The target was a DUF1694 domain-containing protein from Ligilactobacillus agilis, or possibly one domain of it. Its binding site combined a helix face, a strand and nearby loops.

Target sequence: MSDQLEDRLTQSLAGTPHLKPDEQRRYLGTFRERVSLTLTYDQAQSDFYLARLKDEMLAHPDYQLAIRSDLNETPLNKLLSFASQHELKTVLKADEASQNPSPYALVLASPSQALHVEVIDVAEKYPQEENSHPKPSHPSFWQKLFD

The starting design, a 94-residue minibinder: MIRISFYSQDEDGNLFLLSEKEVPDEDSINNVELLKEAQRAAAREGGDDPDDVDLSKIPIIIFMDYDEDGNKILIYIVEYKGEEYTYVVQFVEQ

In silico complex, binder last:
């Protein structure tokens, strides 16, 4: 059973391992108030959104990245390499059968502090230009976002 | 060249070499394969054939540290069938 691993995550995040179990399942082992950024599976296939995740991980090296264990191997390997290179902690969460499965493949969160981040969805927080009506062109801006 | 040494660690802290390989540089390190090697080793220690196990169901914590000589290591803590298994991967520049 994954209870021992879950207890280690909870000891760093919440203290009592059974508080709000549906919320912890949704956010891959943490509470909504601690979440900085979330990515769904589709979003995790985007190099643009992964670069935004990496930007936030570098800005907050004390945060922890929870990864659903069935993430596609290409983004998974890049994230694991990035975390190792930058001394960041990751945790892989097993896919569990549930009536309310998590929609997220990746959740970035503080292990100890309630963050007051109102917008956590990566696409809402960092919209790509192709998902909006055309505006005056700023090509250098988009080039910087596609690291 | 980087030598990658994969160890299991027992409850007393003793390290037992399970595998070793060399890769040209850091960009050649396959972290997904290392993670899977830890999951497979835990399944094997838990009494199962790793080829019959869905590795995506095996939770794992991964964090980085340094050994006494300053070499980077990765520590995998794998939970399998209610037991916890620790593996250490050492990276030595050649």
């Amino acid at each position: 059973m994954s209870d021992q691993l879950e207890d280690r995550l909870t000891q760093s995040l919440a203290g009592t391992p059974h508080l709000k179990p549906d919320e912890q399942r949704r956010y891959l082992g943490t509470f909504r108030e601690r979440v900085s950024l979330t990515l769904t599976y589709d979003q995790a296939q985007s190099d643009f959104y992964l670069a935004r995740l990496k930007d936030e991980m570098l800005a907050h090296p004390d945060y922890q990245l929870a990864i659903r264990s069935d993430l596609n191997e290409t983004p998974l390997n890049k994230l694991l390499s990035f975390a190792s290179q930058h001394e960041l902690k990751t945790v892989l969460k097993a896919d569990e059968a549930s009536q309310n499965p998590s929609p997220y493949a990746l959740v970035l969160a503080s292990p100890s502090q309630a963050l007051h981040v109102e917008v956590i969805d990566v696409a809402e927080k960092y919209p790509q230009e192709e998902n909006s009506h055309p505006k005056p062109s700023h090509p250098s801006f988009w080039q910087k976002l596609f690291d | 060249m980087i030598r990658i040494s994969f160890y299991s660690q027992d409850e007393d802290g003793n390290l037992f070499l399970l595998s070793e390989k060399e890769v040209p540089d850091e960009d050649s390190i396959n972290n997904v394969e290392l993670l899977k090697e830890a999951q497979r080793a835990a399944a094997r220690e838990g009494g199962d054939d790793p080829d019959d196990v869905d590795l995506s169901k095996i939770p794992i914590i991964i964090f980085m540290d340094y050994d006494e000589d300053g070499n980077k290591i990765l520590i995998y803590i794998v939970e399998y069938k209610g037991e916890e298994y620790t593996y250490v991967v050492q990276f030595v520049e050649q």

The binder set its first helix against the target's helix and paired its third strand with the target's strand. Each candidate was built on the best design so far, called the template, and compared with it. All structures and outcomes here were predicted by computer, and none was measured.

## Candidate 1: position 60

Valine in place of Ile60 was predicted to bring a large gain in binding. This strand residue kept its backbone hydrogen bonding with target Leu92 but stopped packing against it. Meanwhile, binder Ile62 met Leu92, and binder Leu35 and Asn31 reached target Leu80 and Ser81, respectively. The shorter side chain may have let the surfaces settle together. Val60 joined the template.

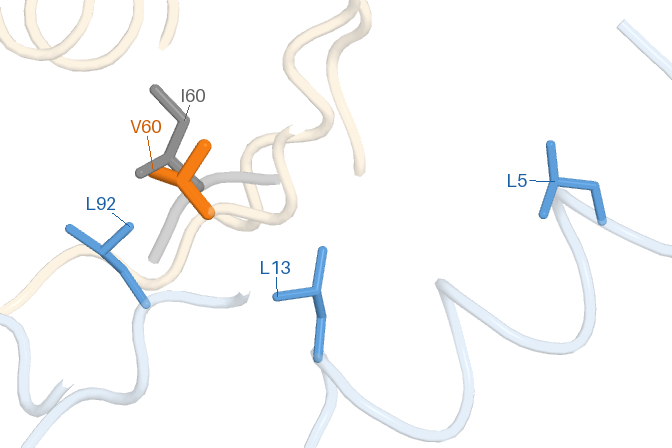
Valine in place of Ile60 near target Leu5, Leu13 and Leu92, with the old side chain gray, the new one orange and target residues blue. Only one of the repeated predictions is pictured each time, with dashes for its possible hydrogen bonds; the discussion ignores those that don't recur across predictions.

## Candidate 2: positions 59 and 63

With valine in place of Pro59 and leucine in place of Phe63, the binder was expected to bind more weakly. Loop position 59 still only grazed target residues 92 to 94. Leu63, on the strand, gained contact with target Lys89, but binder Lys72 lost a hydrogen bond to target Ser84. Neither swap could be blamed alone, and both were dropped.

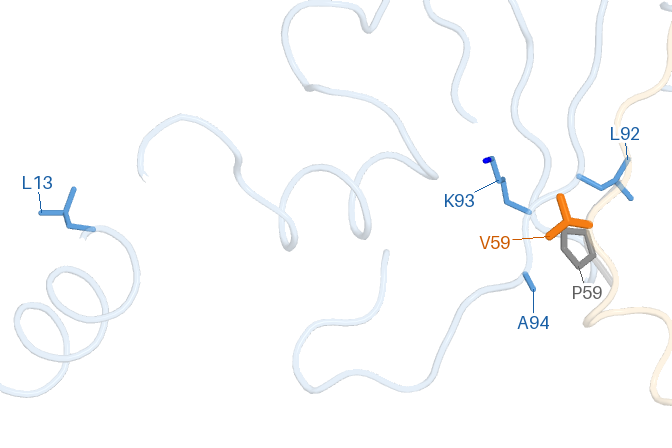
Valine in place of Pro59, near target Leu92, Lys93 and Ala94.

## Candidate 3: position 61

There was reason to expect that threonine in place of Ile61 would leave binding about the same. The smaller, more polar strand residue lost target Leu9 but still rested on Val91, suggesting that the Leu9 contact mattered little. The template kept isoleucine.

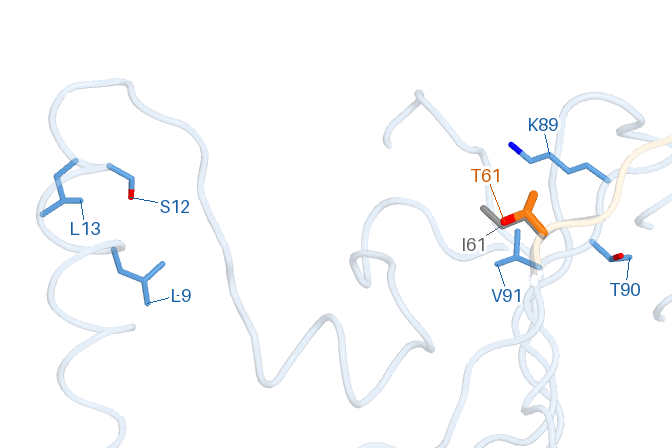
Threonine in place of Ile61, near target Leu9, Lys89 and Val91.

## Candidate 4: position 56

When glutamine was introduced in place of Ser56, the modelled complex was about as tight as before. Both loop residues lay against target Asp70 and hydrogen-bonded to Ser69 through the backbone, which needs no particular side chain. Binder Ile62 lost contact with target Leu92. Serine stayed.

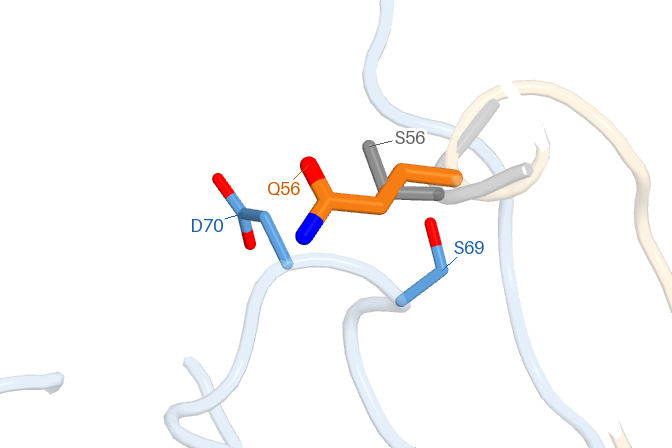
Glutamine in place of Ser56, beside target Ser69 and Asp70.

## Candidate 5: position 31

For histidine in place of Asn31, the prediction was improved binding. This helix position traded a hydrogen bond to target Ser81 for packing against both Leu80 and Ser81, plus a backbone hydrogen bond to Asn77. The flat ring may have covered this partly polar patch better, although binder Leu35 lost touch with Leu80. His31 was carried forward.

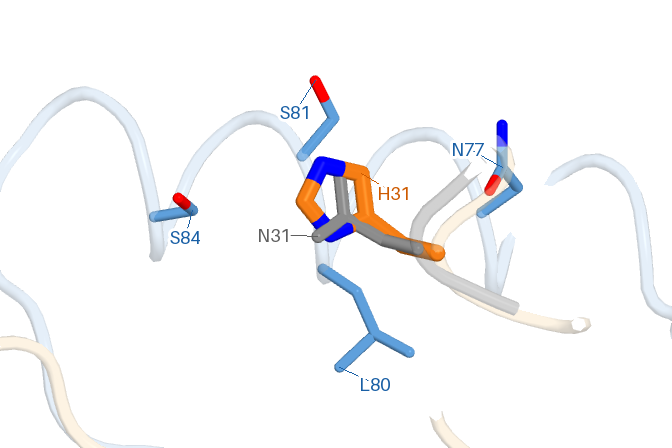
Histidine in place of Asn31, facing target Asn77, Leu80, Ser81 and Ser84.

## Candidate 6: positions 62 and 74

Valine in place of Ile62, with proline in place of Leu74, gave a large predicted loss. Val62 kept the strand pairing with target Thr90 but lost Leu92, and position 74 left target Ser84. The binder shifted, bringing its Met64 against Ser84. Proline lacks a backbone NH and may have disturbed the fourth strand, though its effect was not isolated. Both swaps were discarded.

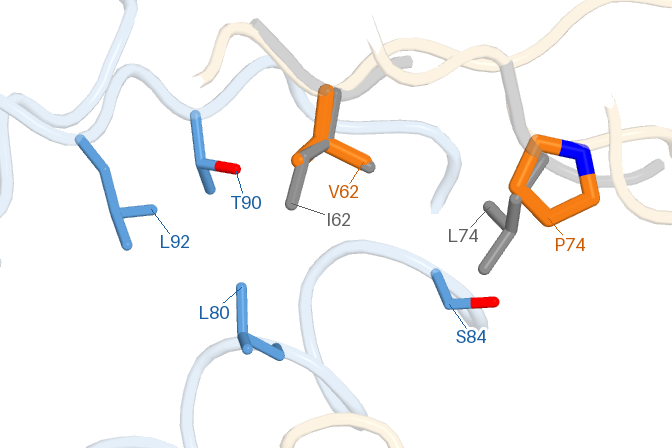
Valine in place of Ile62 and proline in place of Leu74, with target Leu80, Ser84, Thr90 and Leu92.

## Candidate 7: position 72

The candidate with leucine in place of Lys72 was expected to bind less well than the template. On the fourth strand, lysine had brushed target Ser84 and Gln85, while leucine made no lasting contact. A long, polar side chain may have suited this edge, but such faint contacts explained little. Lysine remained.

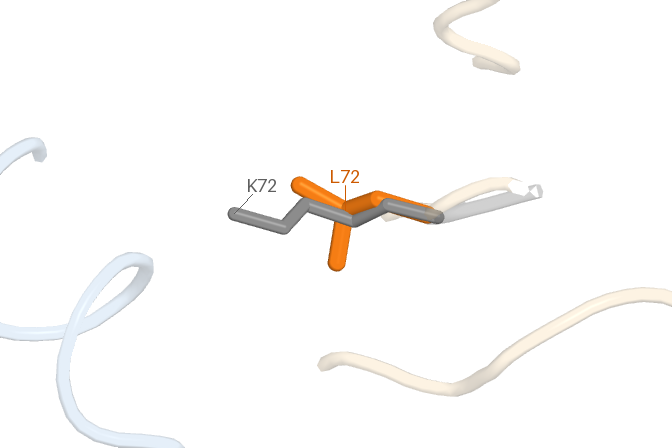
Leucine in place of Lys72, with the old binder laid onto the new pose and no target residue close enough to draw.

## Candidate 8: position 60

Phenylalanine in place of Val60 gave reason to expect far weaker binding. Valine had paired with the backbone of target Leu92, whereas this candidate could not be placed reliably on the target. Since valine had also outdone isoleucine, space here was probably limited. Val60 stayed.

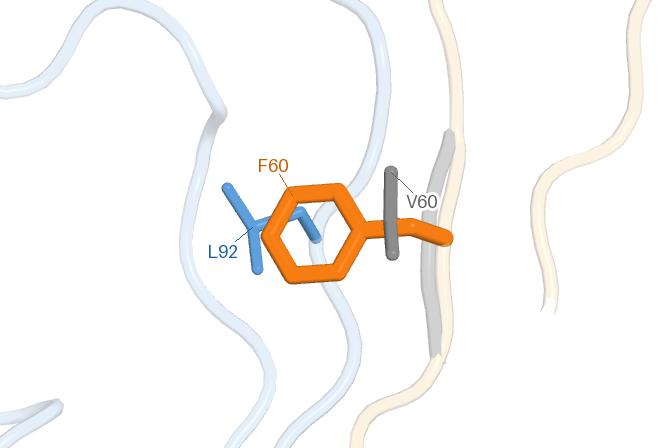
Phenylalanine in place of Val60 near target Leu92, with the variant laid onto the earlier design's pose.

## Candidate 9: positions 64 and 74

With lysine in place of Met64 and serine in place of Leu74, the modelled complex was far weaker. Lys64, on the third strand, kept contact with target Glu87 and added Ser84, which Ser74 now scarcely reached. The binder shifted again. Both candidates lacking Leu74 had fared badly, hinting that its bulk steadied the interface, but each carried another swap. The template was unchanged.

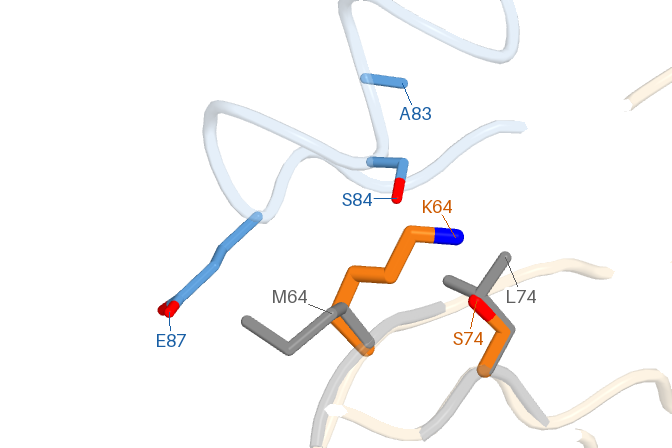
Lysine in place of Met64 and serine in place of Leu74 near target Ala83, Ser84 and Glu87, with the old binder laid onto the new pose.

## Candidate 10: position 31

For glutamate in place of His31, the forecast was weakened binding. Glutamate kept the contacts with target Asn77, Leu80 and Ser81, and binder Leu35 regained Leu80, so the contacts did not explain the loss. Partly burying a negative charge may have been costly. Histidine was retained.

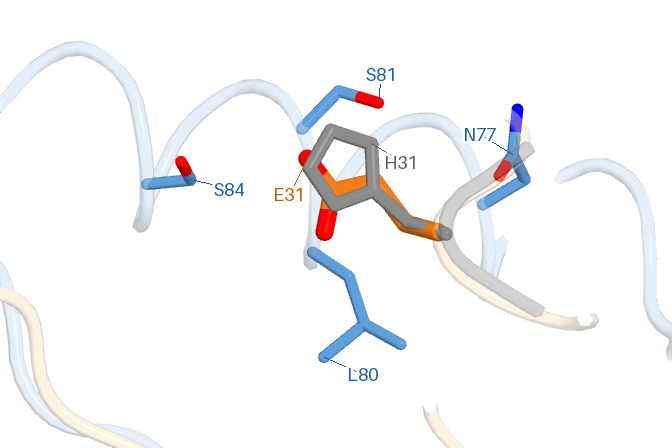
Glutamate in place of His31 near target Asn77, Leu80 and Ser81, with the old binder laid onto the new pose.

## Candidate 11: positions 32 and 57

Alanine in place of Val32, with phenylalanine in place of Lys57, was a predicted loss. On the helix, alanine held target Asn77 but no longer reached Glu73 or Leu76, though binder Leu35 picked up Leu80. Loop position 57 only skimmed target Ala94 and Asp95 either way. Lost helix packing was a plausible but unproven cause. Neither swap was kept.

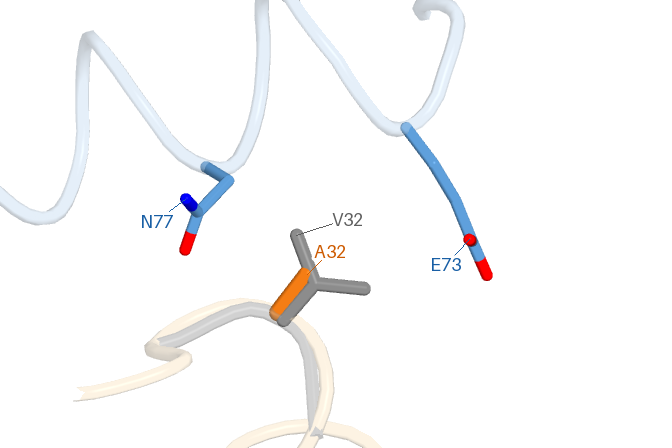
Alanine in place of Val32 near target Glu73 and Asn77, with the old binder laid onto the new pose.

## Candidate 12: positions 56 and 61

The candidate with lysine in place of Ser56 and threonine in place of Ile61 was expected to bind more strongly. Lys56 kept the backbone bond to target Ser69 and lay against Asp70, where its positive charge may have helped. Thr61 touched target Lys89 as well as Val91. Threonine alone had made little difference on an earlier template, which pointed toward lysine or the combination. Both entered the template.

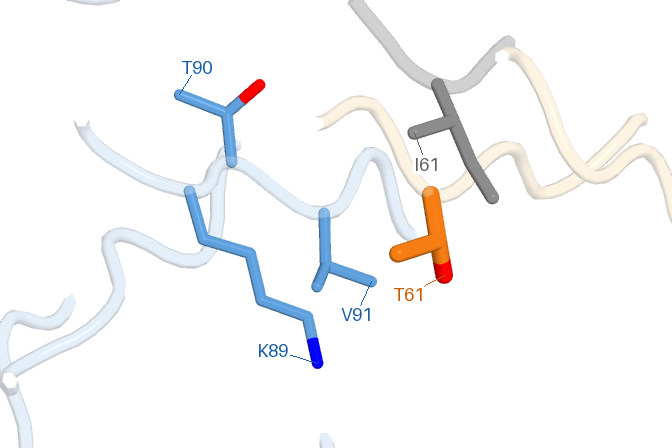
Threonine in place of Ile61, beside target Lys89, Thr90 and Val91.

## Candidate 13: positions 64 and 87

There was reason to expect stronger binding from alanine in place of Met64 together with lysine in place of Tyr87. Ala64 still touched target Glu87, while binder position 87, on the fifth strand, had no stable contact before or after. Binder Lys72 gained a hydrogen bond to the backbone of target Ser84. Alanine may have made room, but the credit could not be divided. Both swaps were carried forward.

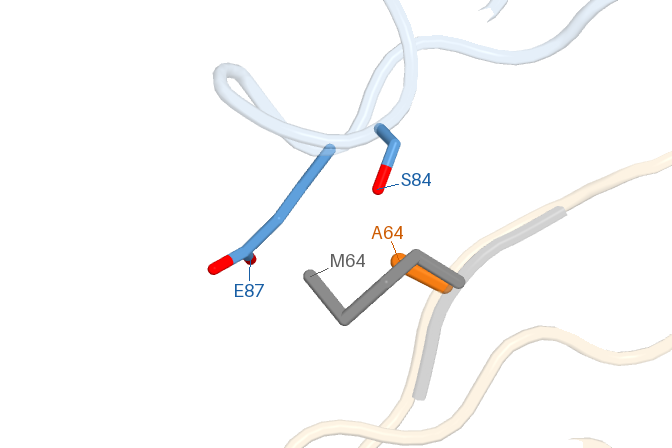
Alanine in place of Met64, near target Ser84 and Glu87.

## Candidate 14: position 31

When glycine was introduced in place of His31, the modelled complex was weaker. The backbone bond to target Asn77 survived, but packing against Leu80 and Ser81 vanished, while binder Ile62 regained target Leu92. Glycine probably left the patch uncovered and may also have loosened the helix. Histidine stayed.

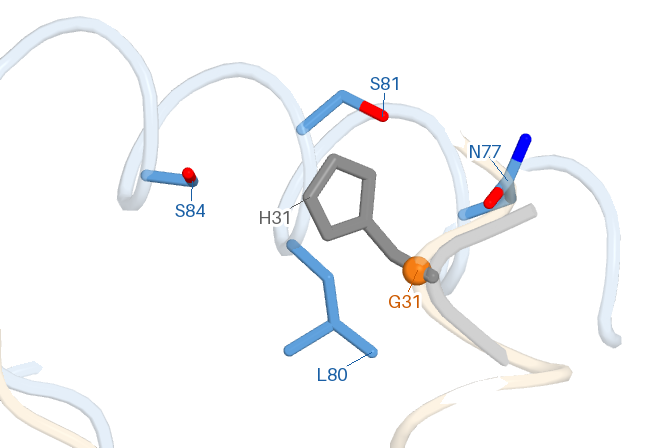
Glycine in place of His31, facing target Asn77, Leu80 and Ser81.

## Candidate 15: positions 32 and 56

For lysine in place of Val32 and asparagine in place of Lys56, the prediction was reduced binding. Lys32 kept its backbone bond to target Asn77 but packed only against Glu73 and Leu76. Asn56 leaned on target Ser69 instead of Asp70, and binder Lys36 lost its salt bridge to Glu73. Either swap could have been responsible, and both were dropped.

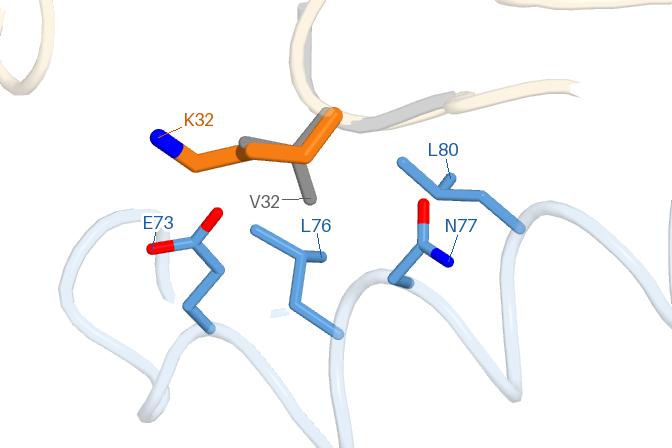
Lysine in place of Val32, near target Glu73, Leu76 and Asn77.

## Candidate 16: positions 56 and 62

Valine in place of Lys56, with methionine in place of Ile62, came out as a predicted loss. Val56 also traded contact with target Asp70 for Ser69. Met62 kept the pairing with target Thr90 and reached Leu80, but methionine favors strands less than isoleucine does. The two effects could not be separated, and the template stood.

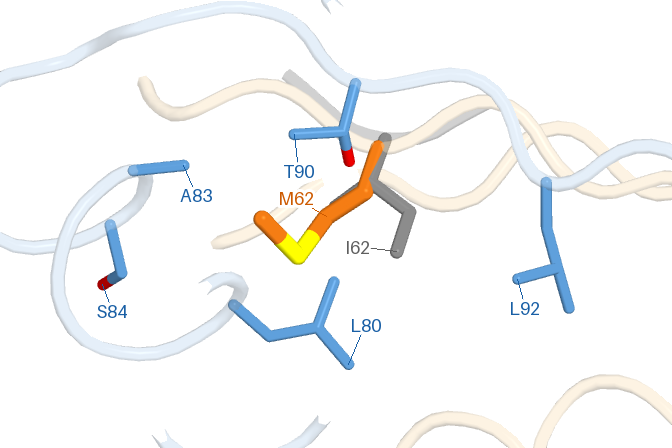
Methionine in place of Ile62, near target Leu80, Thr90 and Leu92.

## Candidate 17: position 36

The candidate with glutamate in place of Lys36 was expected to bind about as well as the template. This helix swap turned a salt bridge with target Glu73 into two neighboring negative charges. The bridge apparently contributed little, perhaps because water screened it. Lysine was kept.

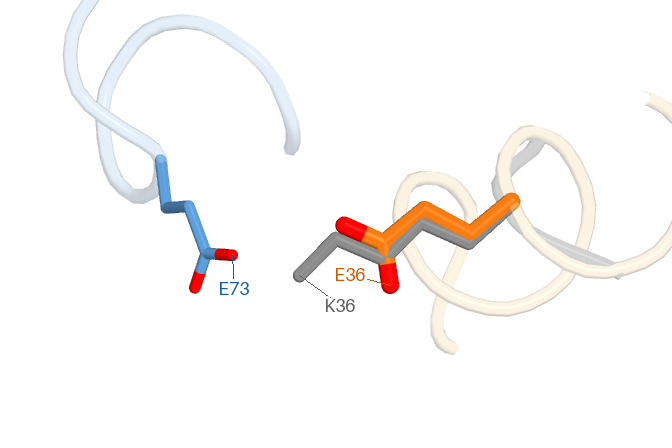
Glutamate in place of Lys36, beside target Glu73.

## Candidate 18: positions 62 and 66

Lysines in place of both Ile62 and Tyr66 gave reason to expect weaker binding. Lys62 kept the pairing with target Thr90 but brought a charged side chain against nonpolar Leu80. Further along the strand, Lys66 lost tyrosine's hydrogen bond and packing with target Glu87, despite its complementary charge. Binder Lys72 also lost its bond to target Ser84. Either swap may have hurt, and neither was adopted.

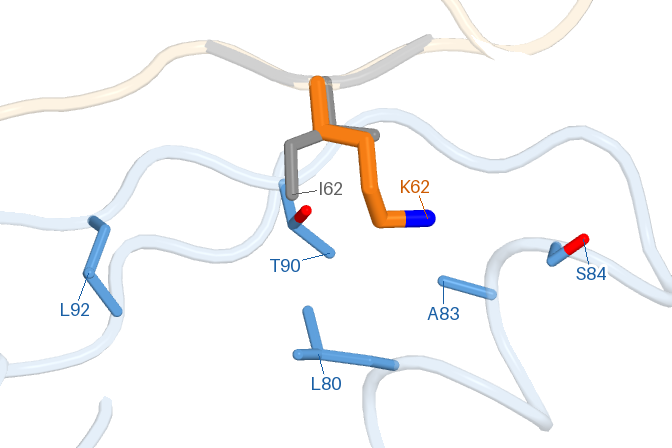
Lysine in place of Ile62, near target Leu80, Thr90 and Leu92.

## What the predictions favored

Candidate 13 was the best overall, with a confidently modelled interface and far better predicted binding than the start. It carried His31, Lys56, Val60, Thr61, Ala64 and Lys87.

Its sequence: MIRISFYSQDEDGNLFLLSEKEVPDEDSINHVELLKEAQRAAAREGGDDPDDVDLKKIPVTIFADYDEDGNKILIYIVEYKGEEYTKVVQFVEQ

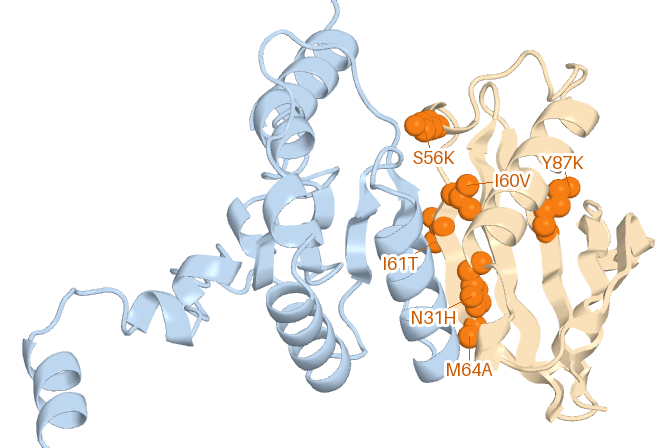
The whole final complex, with the target pale blue, the binder pale orange and side chains that differ from the start as orange spheres.

The predictions favored a binder strand paired with target Leu92 and Thr90 through positions 60 and 62, with a compact valine at 60 and no bulky ring there. On the binder's helix, they preferred histidine at 31, over target Leu80 and Ser81, to asparagine, glutamate or glycine. Lysine did better than leucine at binder position 72, while position 61 tolerated threonine and position 36 either charge.

Paired swaps gave softer support for the binder's branched, nonpolar Val32 and Ile62, its Lys56 beside target Asp70, its small Ala64 and hydrogen-bonding Tyr66 at target Glu87, and its bulky Leu74 against target Ser84. The largest predicted losses argued against crowding position 60 and, less certainly, against giving up Leu74.